# Fitting a minibinder to a cofilin helix

Let's begin with a methionine. It sits on a helix of our target, a cofilin-2-like protein from Syngnathinae, and its flexible, oily side chain gives a binder something to gather around. Our binder is a helical miniprotein of 76 residues. Every structure and outcome here is a computational prediction, and none comes from an assay.

Here is the target: MAKIVQASGVAVDDEVINLFNDIKKHRKQKAAFFRLSDDKTKIIVDHCMKVMCDDADPFKSFKDMLPKDDCRFIVYDALFDTEDSKNREQMIFISWAPDTATVQKKMIHASSRENIKKLFGLTAEWQVNDLCEVQPEDLAERLSRDTVVCIDGKVLPGKCG

Here is the starting binder: NEEEREEREVREYFKELYEEYKEQLDDFKDNKRKRRKLEQEIKDAARNVKKEIKSPKLVRVFRKFFREILRLARRQ

Co-folded model of the target and the binder:
Amino acid sequence: MAKIVQASGVAVDDEVINLFNDIKKHRKQKAAFFRLSDDKTKIIVDHCMKVMCDDADPFKSFKDMLPKDDCRFIVYDALFDTEDSKNREQMIFISWAPDTATVQKKMIHASSRENIKKLFGLTAEWQVNDLCEVQPEDLAERLSRDTVVCIDGKVLPGKCG
Amino acid sequence: NEEEREEREVREYFKELYEEYKEQLDDFKDNKRKRRKLEQEIKDAARNVKKEIKSPKLVRVFRKFFREILRLARRQ
């Protein structure tokens, strides 16, 4: 059993990959959160943080769950409309690393980021470090080069029907 | 002093990680592919740490540590 998995020395718990694959296949969960284990040896599922597909405002729920002093990796399954197309769907990899987290946590998080993204096979990505950056307009820019008008049933500011 | 404490914590973390890598490198006889994979992972990690960590001193600690890991990985 090889112990060298990532440059950061952090392994990825099998449950992380299994949950991601389940979300990708069944699309019943809008957001899943992953965190560094308390002993800093693994990336694990944060079972206290999830957004389910029946949530009335999934982006707001996702934003409200972001911890003030800790880092998270998130997969978010965005459903969006552009000016020319409806019901487009894109899973996006989100990295939350607030300036108020400890430097050690931020460093391990940053050094693990690329490997985790590659394990998910996601090309869409969004790095955020402050709640002021977490706005639907900014997510829209990460989802499509086309003009996004609606995300998860919520019309973006400055758009009208 | 907060900055000195943070530096000490980062150095201690990487010291433990360095010893772990050392033990594992001795276990592999033919590890050219694993070495290339490790080099790429370190490049990716360094890029992201440089973007996200605002302290130049701590980024230098990070870079020095991984430079030593790469040196060990390249030895036969």
């Amino acid at each position: 059993m090889a112990k060298i998995v990532q440059a950061s020395g952090v392994a990825v718990d099998d449950e992380v990959i299994n949950l991601f694959n389940d979300i990708k296949k069944h699309r019943k969960q809008k957001a899943a959160f992953f965190r560094l284990s308390d002993d800093k040896t693994k990336i694990i599922v944060d079972h206290c943080m999830k957004v389910m597909c029946d949530d009335a405002d999934p982006f707001k729920s996702f934003k409200d769950m972001l911890p003030k002093d800790d880092c998270r990796f998130i997969v978010y399954d965005a459903l969006f409309d552009t000016e020319d197309s409806k019901n487009r769907e894109q899973m996006i990899f989100i990295s939350w690393a607030p300036d108020t987290a400890t430097v050690q946590k931020k460093m391990i998080h940053a050094s693990s980021r690329e490997n985790i993204k590659k394990l998910f096979g996601l090309t869409a990505e969004w790095q955020v470090n402050d709640l002021c950056e977490v706005q639907p307009e900014d997510l829209a820019e990460r989802l499509s080069r086309d003009t996004v008008v609606c995300i998860d049933g919520k019309v973006l500011p400055g758009k009208c029907g | 002093n907060e900055e000195e404490r943070e530096e000490r914590e980062v150095r201690e973390y990487f010291k433990e990680l360095y010893e772990e890598y050392k033990e594992q490198l001795d276990d592999f006889k033919d590890n050219k592919r694993k070495r290339r994979k490790l080099e790429q992972e370190i490049k990716d990690a360094a890029r992201n740490v440089k973007k996200e960590i605002k302290s130049p001193k701590l980024v230098r600690v990070f870079r020095k540590f991984f430079r030593e890991i790469l040196r060990l990985a390249r030895r036969q």

The methionine is target M107, and the binder's V10, F14, V49, I53 and F62 surround it. Nearby, binder Y13, Y21, Q24 and E41 hydrogen-bond to the backbone of the target's N-terminal loop. We compare each variant with the baseline, meaning the best design so far. Edited residues always belong to the binder.

## Y13S/E52N

Once Y13S/E52N is in the sequence, predicted affinity is far lower. In the baseline, Y13 on helix 1 touches target I108 and bonds to the S8 backbone, while E52 on helix 2 meets target A110, Q127 and N129. The variant cannot be placed reliably. Shortening both side chains may remove too much support, so we keep the starting design.

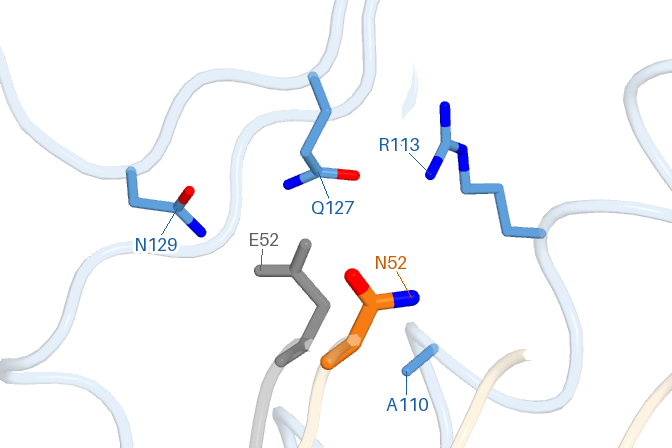
E52N is overlaid on the earlier pose near target A110, Q127 and N129, with the old side chain gray, the new one orange and target residues blue. The close-ups each come from a single predicted structure, whose polar contacts are dashed; the text goes by what most predictions agree on, which may be fewer bonds.

## L17F/A45L/E52R

The modelled interaction of L17F/A45L/E52R is far weaker than the baseline's. L17 originally rests against target S8, and A45 against S111. All three replacements are larger, so crowding is plausible, but with no trustworthy pose we cannot assign blame.

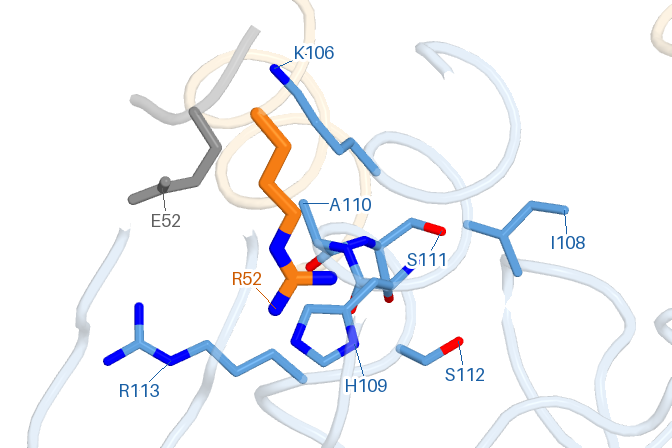
E52R is overlaid on the earlier pose near target K106, A110 and R113.

## E6D/L17M/E52V

The E6D/L17M/E52V change is predicted to help binding. D6 retains the contact with target V103, and M17 leaves S8 to graze A7. V52 gives up Q127 and N129 but nestles among target A97, K106 and A110, with a backbone hydrogen bond to K106. A compact nonpolar group plausibly suits those alanines and the lysine's carbon chain. Binder E9 also gains a bond to the target Q104 backbone. The edits share the credit, and together they become our baseline.

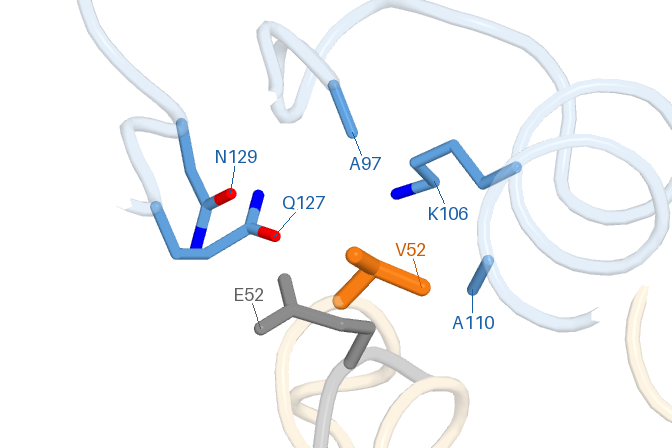
E52V is shown with target A97, K106, A110, Q127 and N129.

## E20D/E41R/I42K

For E20D/E41R/I42K, the predicted outcome is a loss of affinity. Positions 20 and 41 only skim the target's N-terminal loop, before and after. At 42, an isoleucine against target A7 becomes a lysine against S8, perhaps a poor trade of nonpolar contact for charge. Binder K54 also loses its salt bridge to target D99.

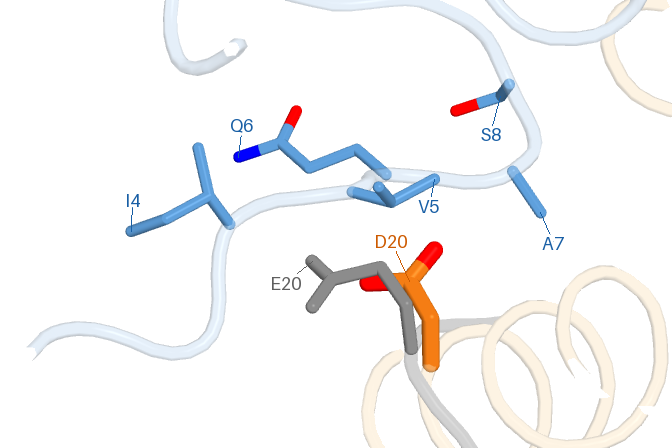
E20D is shown beside target Q6, A7 and S8.

## E9Q

With E9Q in place, expected affinity is about the same. E9, on helix 1, bonds to the backbone of target V103 and Q104. Glutamine keeps the Q104 bond, and binder F14 regains a contact with M107. The charge seems dispensable in this setting, but the baseline keeps E9.

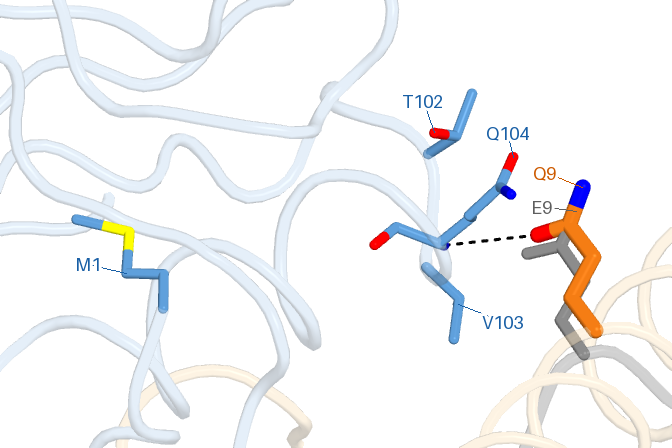
E9Q is shown beside target T102, V103 and Q104.

## E16L/V52I

The E16L/V52I interaction loses a great deal of predicted strength. Position 16 has no lasting target contact either way. I52 reaches target Q127 but loses the backbone bond to K106, and binder V49 comes off M107. The extra carbon may shift helix 2, although E16L could also contribute.

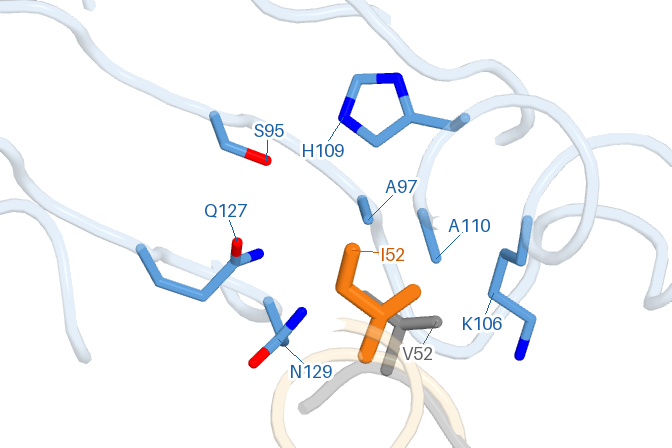
V52I is shown with target A97, K106, A110 and Q127.

## D6N/Y13A

D6N/Y13A badly hurts modelled binding. N6 lets go of target V103. A13 still touches M107 but lacks the ring and the hydrogen bond that Y13 now makes to target S111. Binder E9 loses its Q104 bond too. Helix 1 probably loses support, through either edit or both.

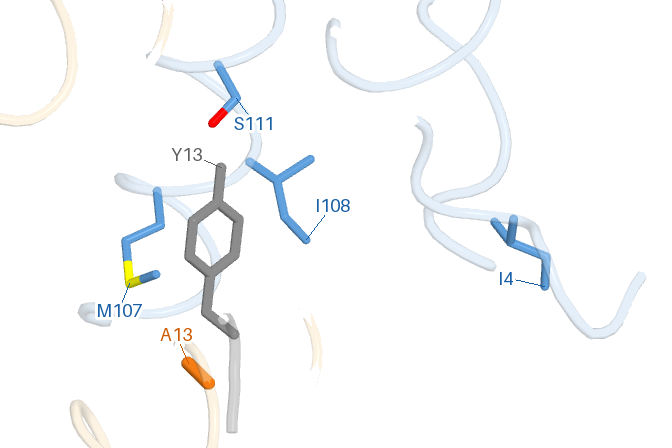
Y13A is shown with target M107, I108 and S111.

## Y13F

For Y13F, the prediction is a gain of affinity. Removing just the hydroxyl sacrifices the bond to target S111, yet the ring now lies against both M107 and I108, and binder F14 returns to M107. We can infer that nonpolar contact matters more here than that hydrogen bond. F13 joins the baseline.

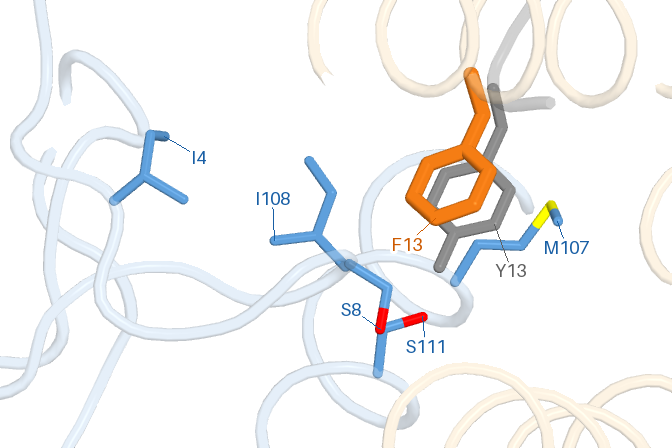
Y13F is shown with target M107, I108 and S111.

## E9Q/N48E/V49I

Once we introduce E9Q/N48E/V49I, computed affinity falls sharply. This time Q9 bonds to the backbone of neither target V103 nor Q104. I49 keeps M107 and trades A110 for S111. E48 gains a salt bridge to target R113 but loses the asparagine's bond to E114, whose negative charge may repel it. A new salt bridge does not guarantee a better design.

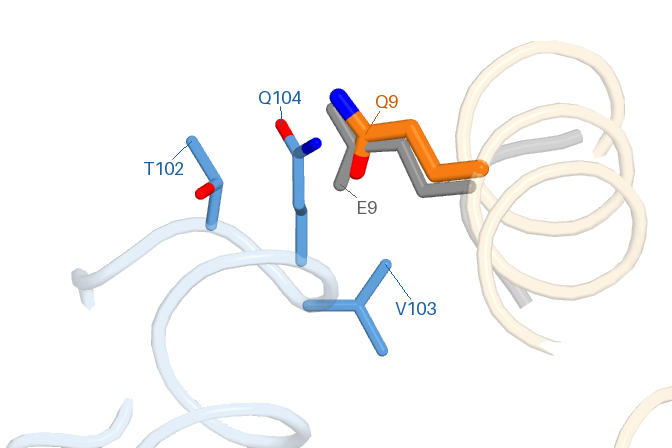
E9Q is shown near target T102, V103 and Q104.

## E41T

The E41T interaction roughly keeps the baseline's predicted strength. E41, on helix 2, leans on target Q6, and threonine touches both V5 and Q6, while binder E20 loses I4. This edge seems to tolerate a small, neutral side chain. E41 stays.

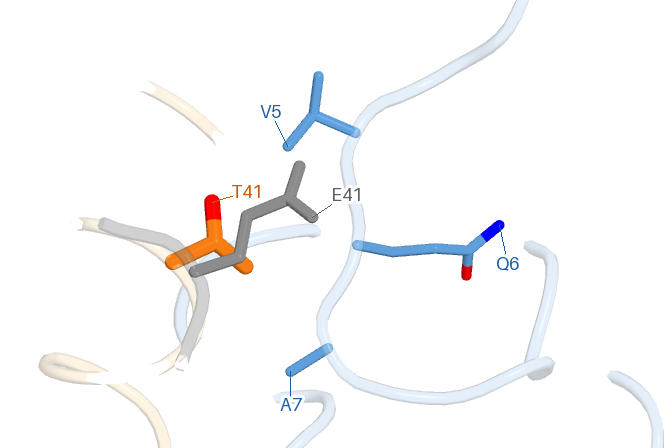
E41T is shown with target V5, Q6 and A7.

## R5E/E9Q

The R5E/E9Q change is expected to hurt binding. Position 5 makes no stable target contact with either charge. Q9 retains the bond to target Q104 but loses V103. Because E9Q alone was neutral on an earlier baseline, the charge reversal is a suspect, though F13 may have changed what position 9 tolerates.

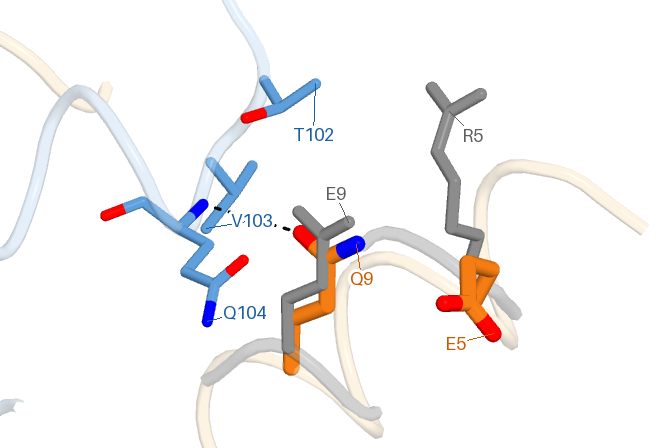
R5E/E9Q is shown with target T102, V103 and Q104.

## D6P/E41D

For D6P/E41D, we see a large predicted loss of affinity. P6 hardly reaches target V103, and binder E9 loses its bond to that residue's backbone. D41 leaves Q6 and only brushes S8 and K118. Proline lacks the amide hydrogen used in helical bonding, so it may distort helix 1, but the edits are not separated.

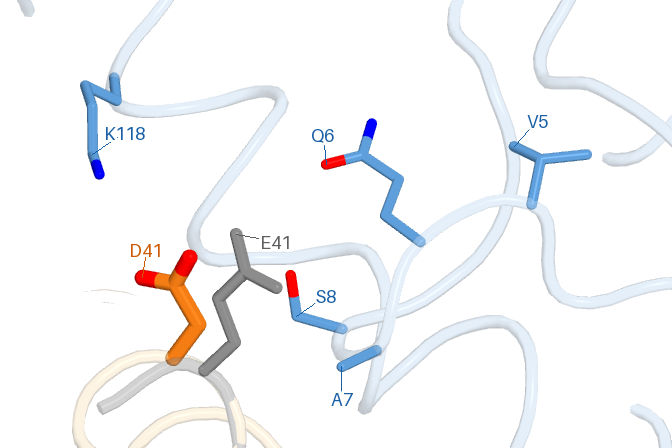
E41D is shown near target Q6, S8 and K118.

## V49I

With V49I alone, predicted affinity is essentially unchanged. Both side chains, on helix 2, sit against target M107 and A110, while binder F14 slips off M107. There appears to be room for another carbon but little reward, and the baseline stands.

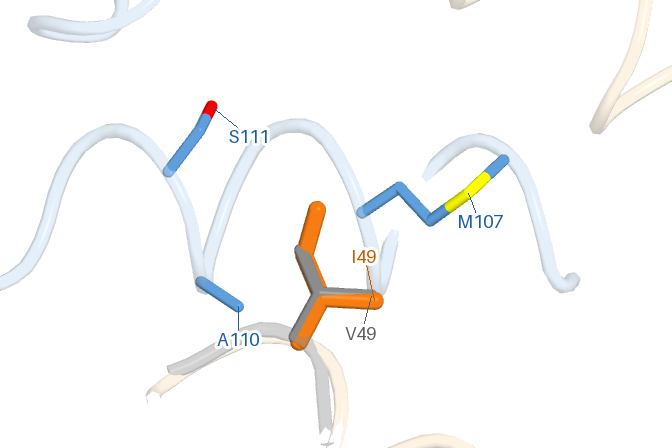
V49I is shown with target M107, A110 and S111.

## V49K/V52K/K54Y

The V49K/V52K/K54Y interaction is modelled as far weaker, and no dependable pose emerges. The valines had covered target A97, K106, M107 and A110, while K54, in a loop, just grazed N129. Lysines would bring positive charge onto a largely nonpolar patch beside target K106, a likely problem, though K54Y may play a part.

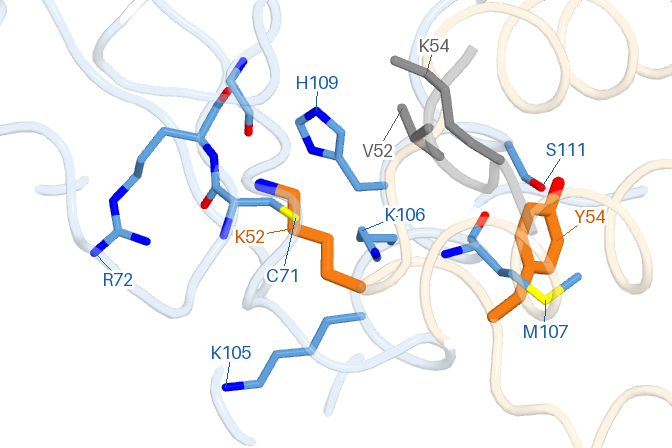
V52K and K54Y are overlaid on the earlier pose near target K105, K106 and M107.

## Q24E/E41M/D44P

Q24E/E41M/D44P is predicted to hurt binding severely. E24 loses a faint contact with target I4, and M41 moves from Q6 to A7. P44 still touches target E114 and removes a like-charge pairing, which sounds helpful. But a proline within helix 2 may cost more than that relief provides.

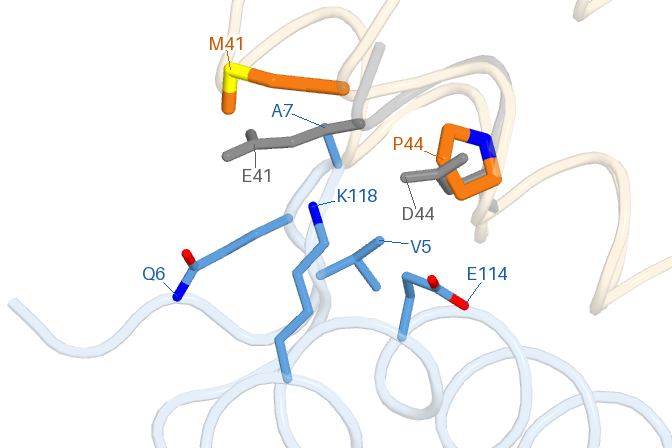
E41M and D44P are shown with target Q6, A7, E114 and K118.

## N31D/V49I

For N31D/V49I, the computed outcome is a gain of affinity. I49 again meets target M107 and A110, as valine does. Position 31, in a binder loop, has no persistent target contact before or after. Since V49I alone was neutral, N31D seems to matter, by itself or in combination, but the contacts do not tell us why. We carry both forward.

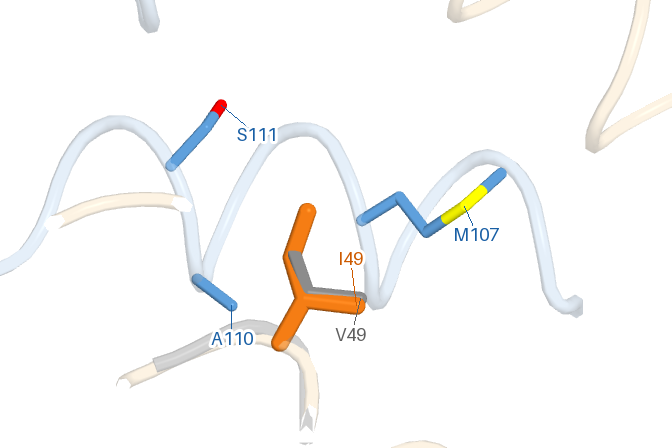
V49I is shown beside target M107, A110 and S111.

## Q24N

Once Q24N is in the sequence, expected affinity is lower. In this baseline, Q24 on helix 1 bonds to the target Q6 backbone. Asparagine offers the same amide on a shorter arm and merely grazes V5, so reach is the likely issue. Binder V52 also loses its backbone bond to K106. We keep Q24.

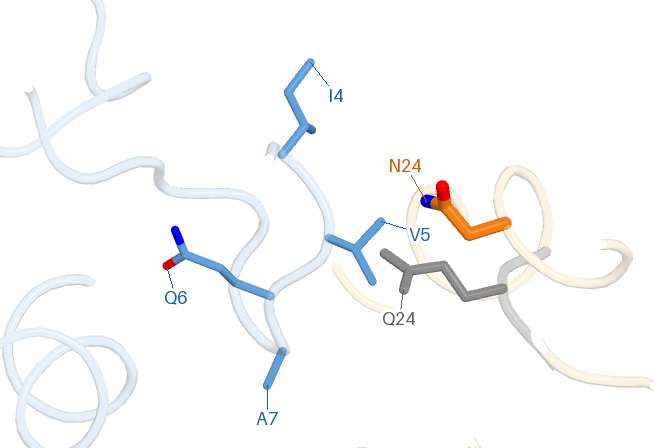
Q24N is shown with target I4, V5, Q6 and A7.

## What this target wants

The best design carries E6D/Y13F/L17M/N31D/V49I/E52V and is predicted to bind far better than the start.

Here is its sequence: NEEERDEREVREFFKEMYEEYKEQLDDFKDDKRKRRKLEQEIKDAARNIKKVIKSPKLVRVFRKFFREILRLARRQ

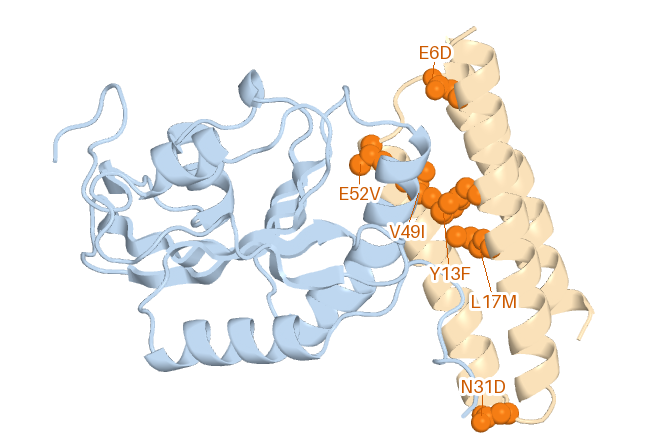
The final complex shows the target in pale blue, the binder in pale orange and the changed side chains as orange spheres.

The predictions favor nonpolar cover around target M107, supplied by binder V10, F13, I49 and I53. Phenylalanine beats tyrosine at 13, and either valine or isoleucine fits at 49. At 52, the favored design puts a compact valine against target A97, K106 and A110.

Around that core, the models favor polar side chains that reach the target's backbone: E9 to V103 and Q104, and Q24 to Q6. Binder salt bridges line the rim, from E20 and E23 to target K3, D44 to K118, R47 to E114 and K54 to D99, though none is tested alone.

The warnings come mostly from combined edits, so they are less certain. The predictions disfavor a small residue at 13, lysine at 42 or 49, longer side chains than valine at 52, and proline in the contacting helices. The one isolated loss in predicted affinity comes from shortening the amide at 24.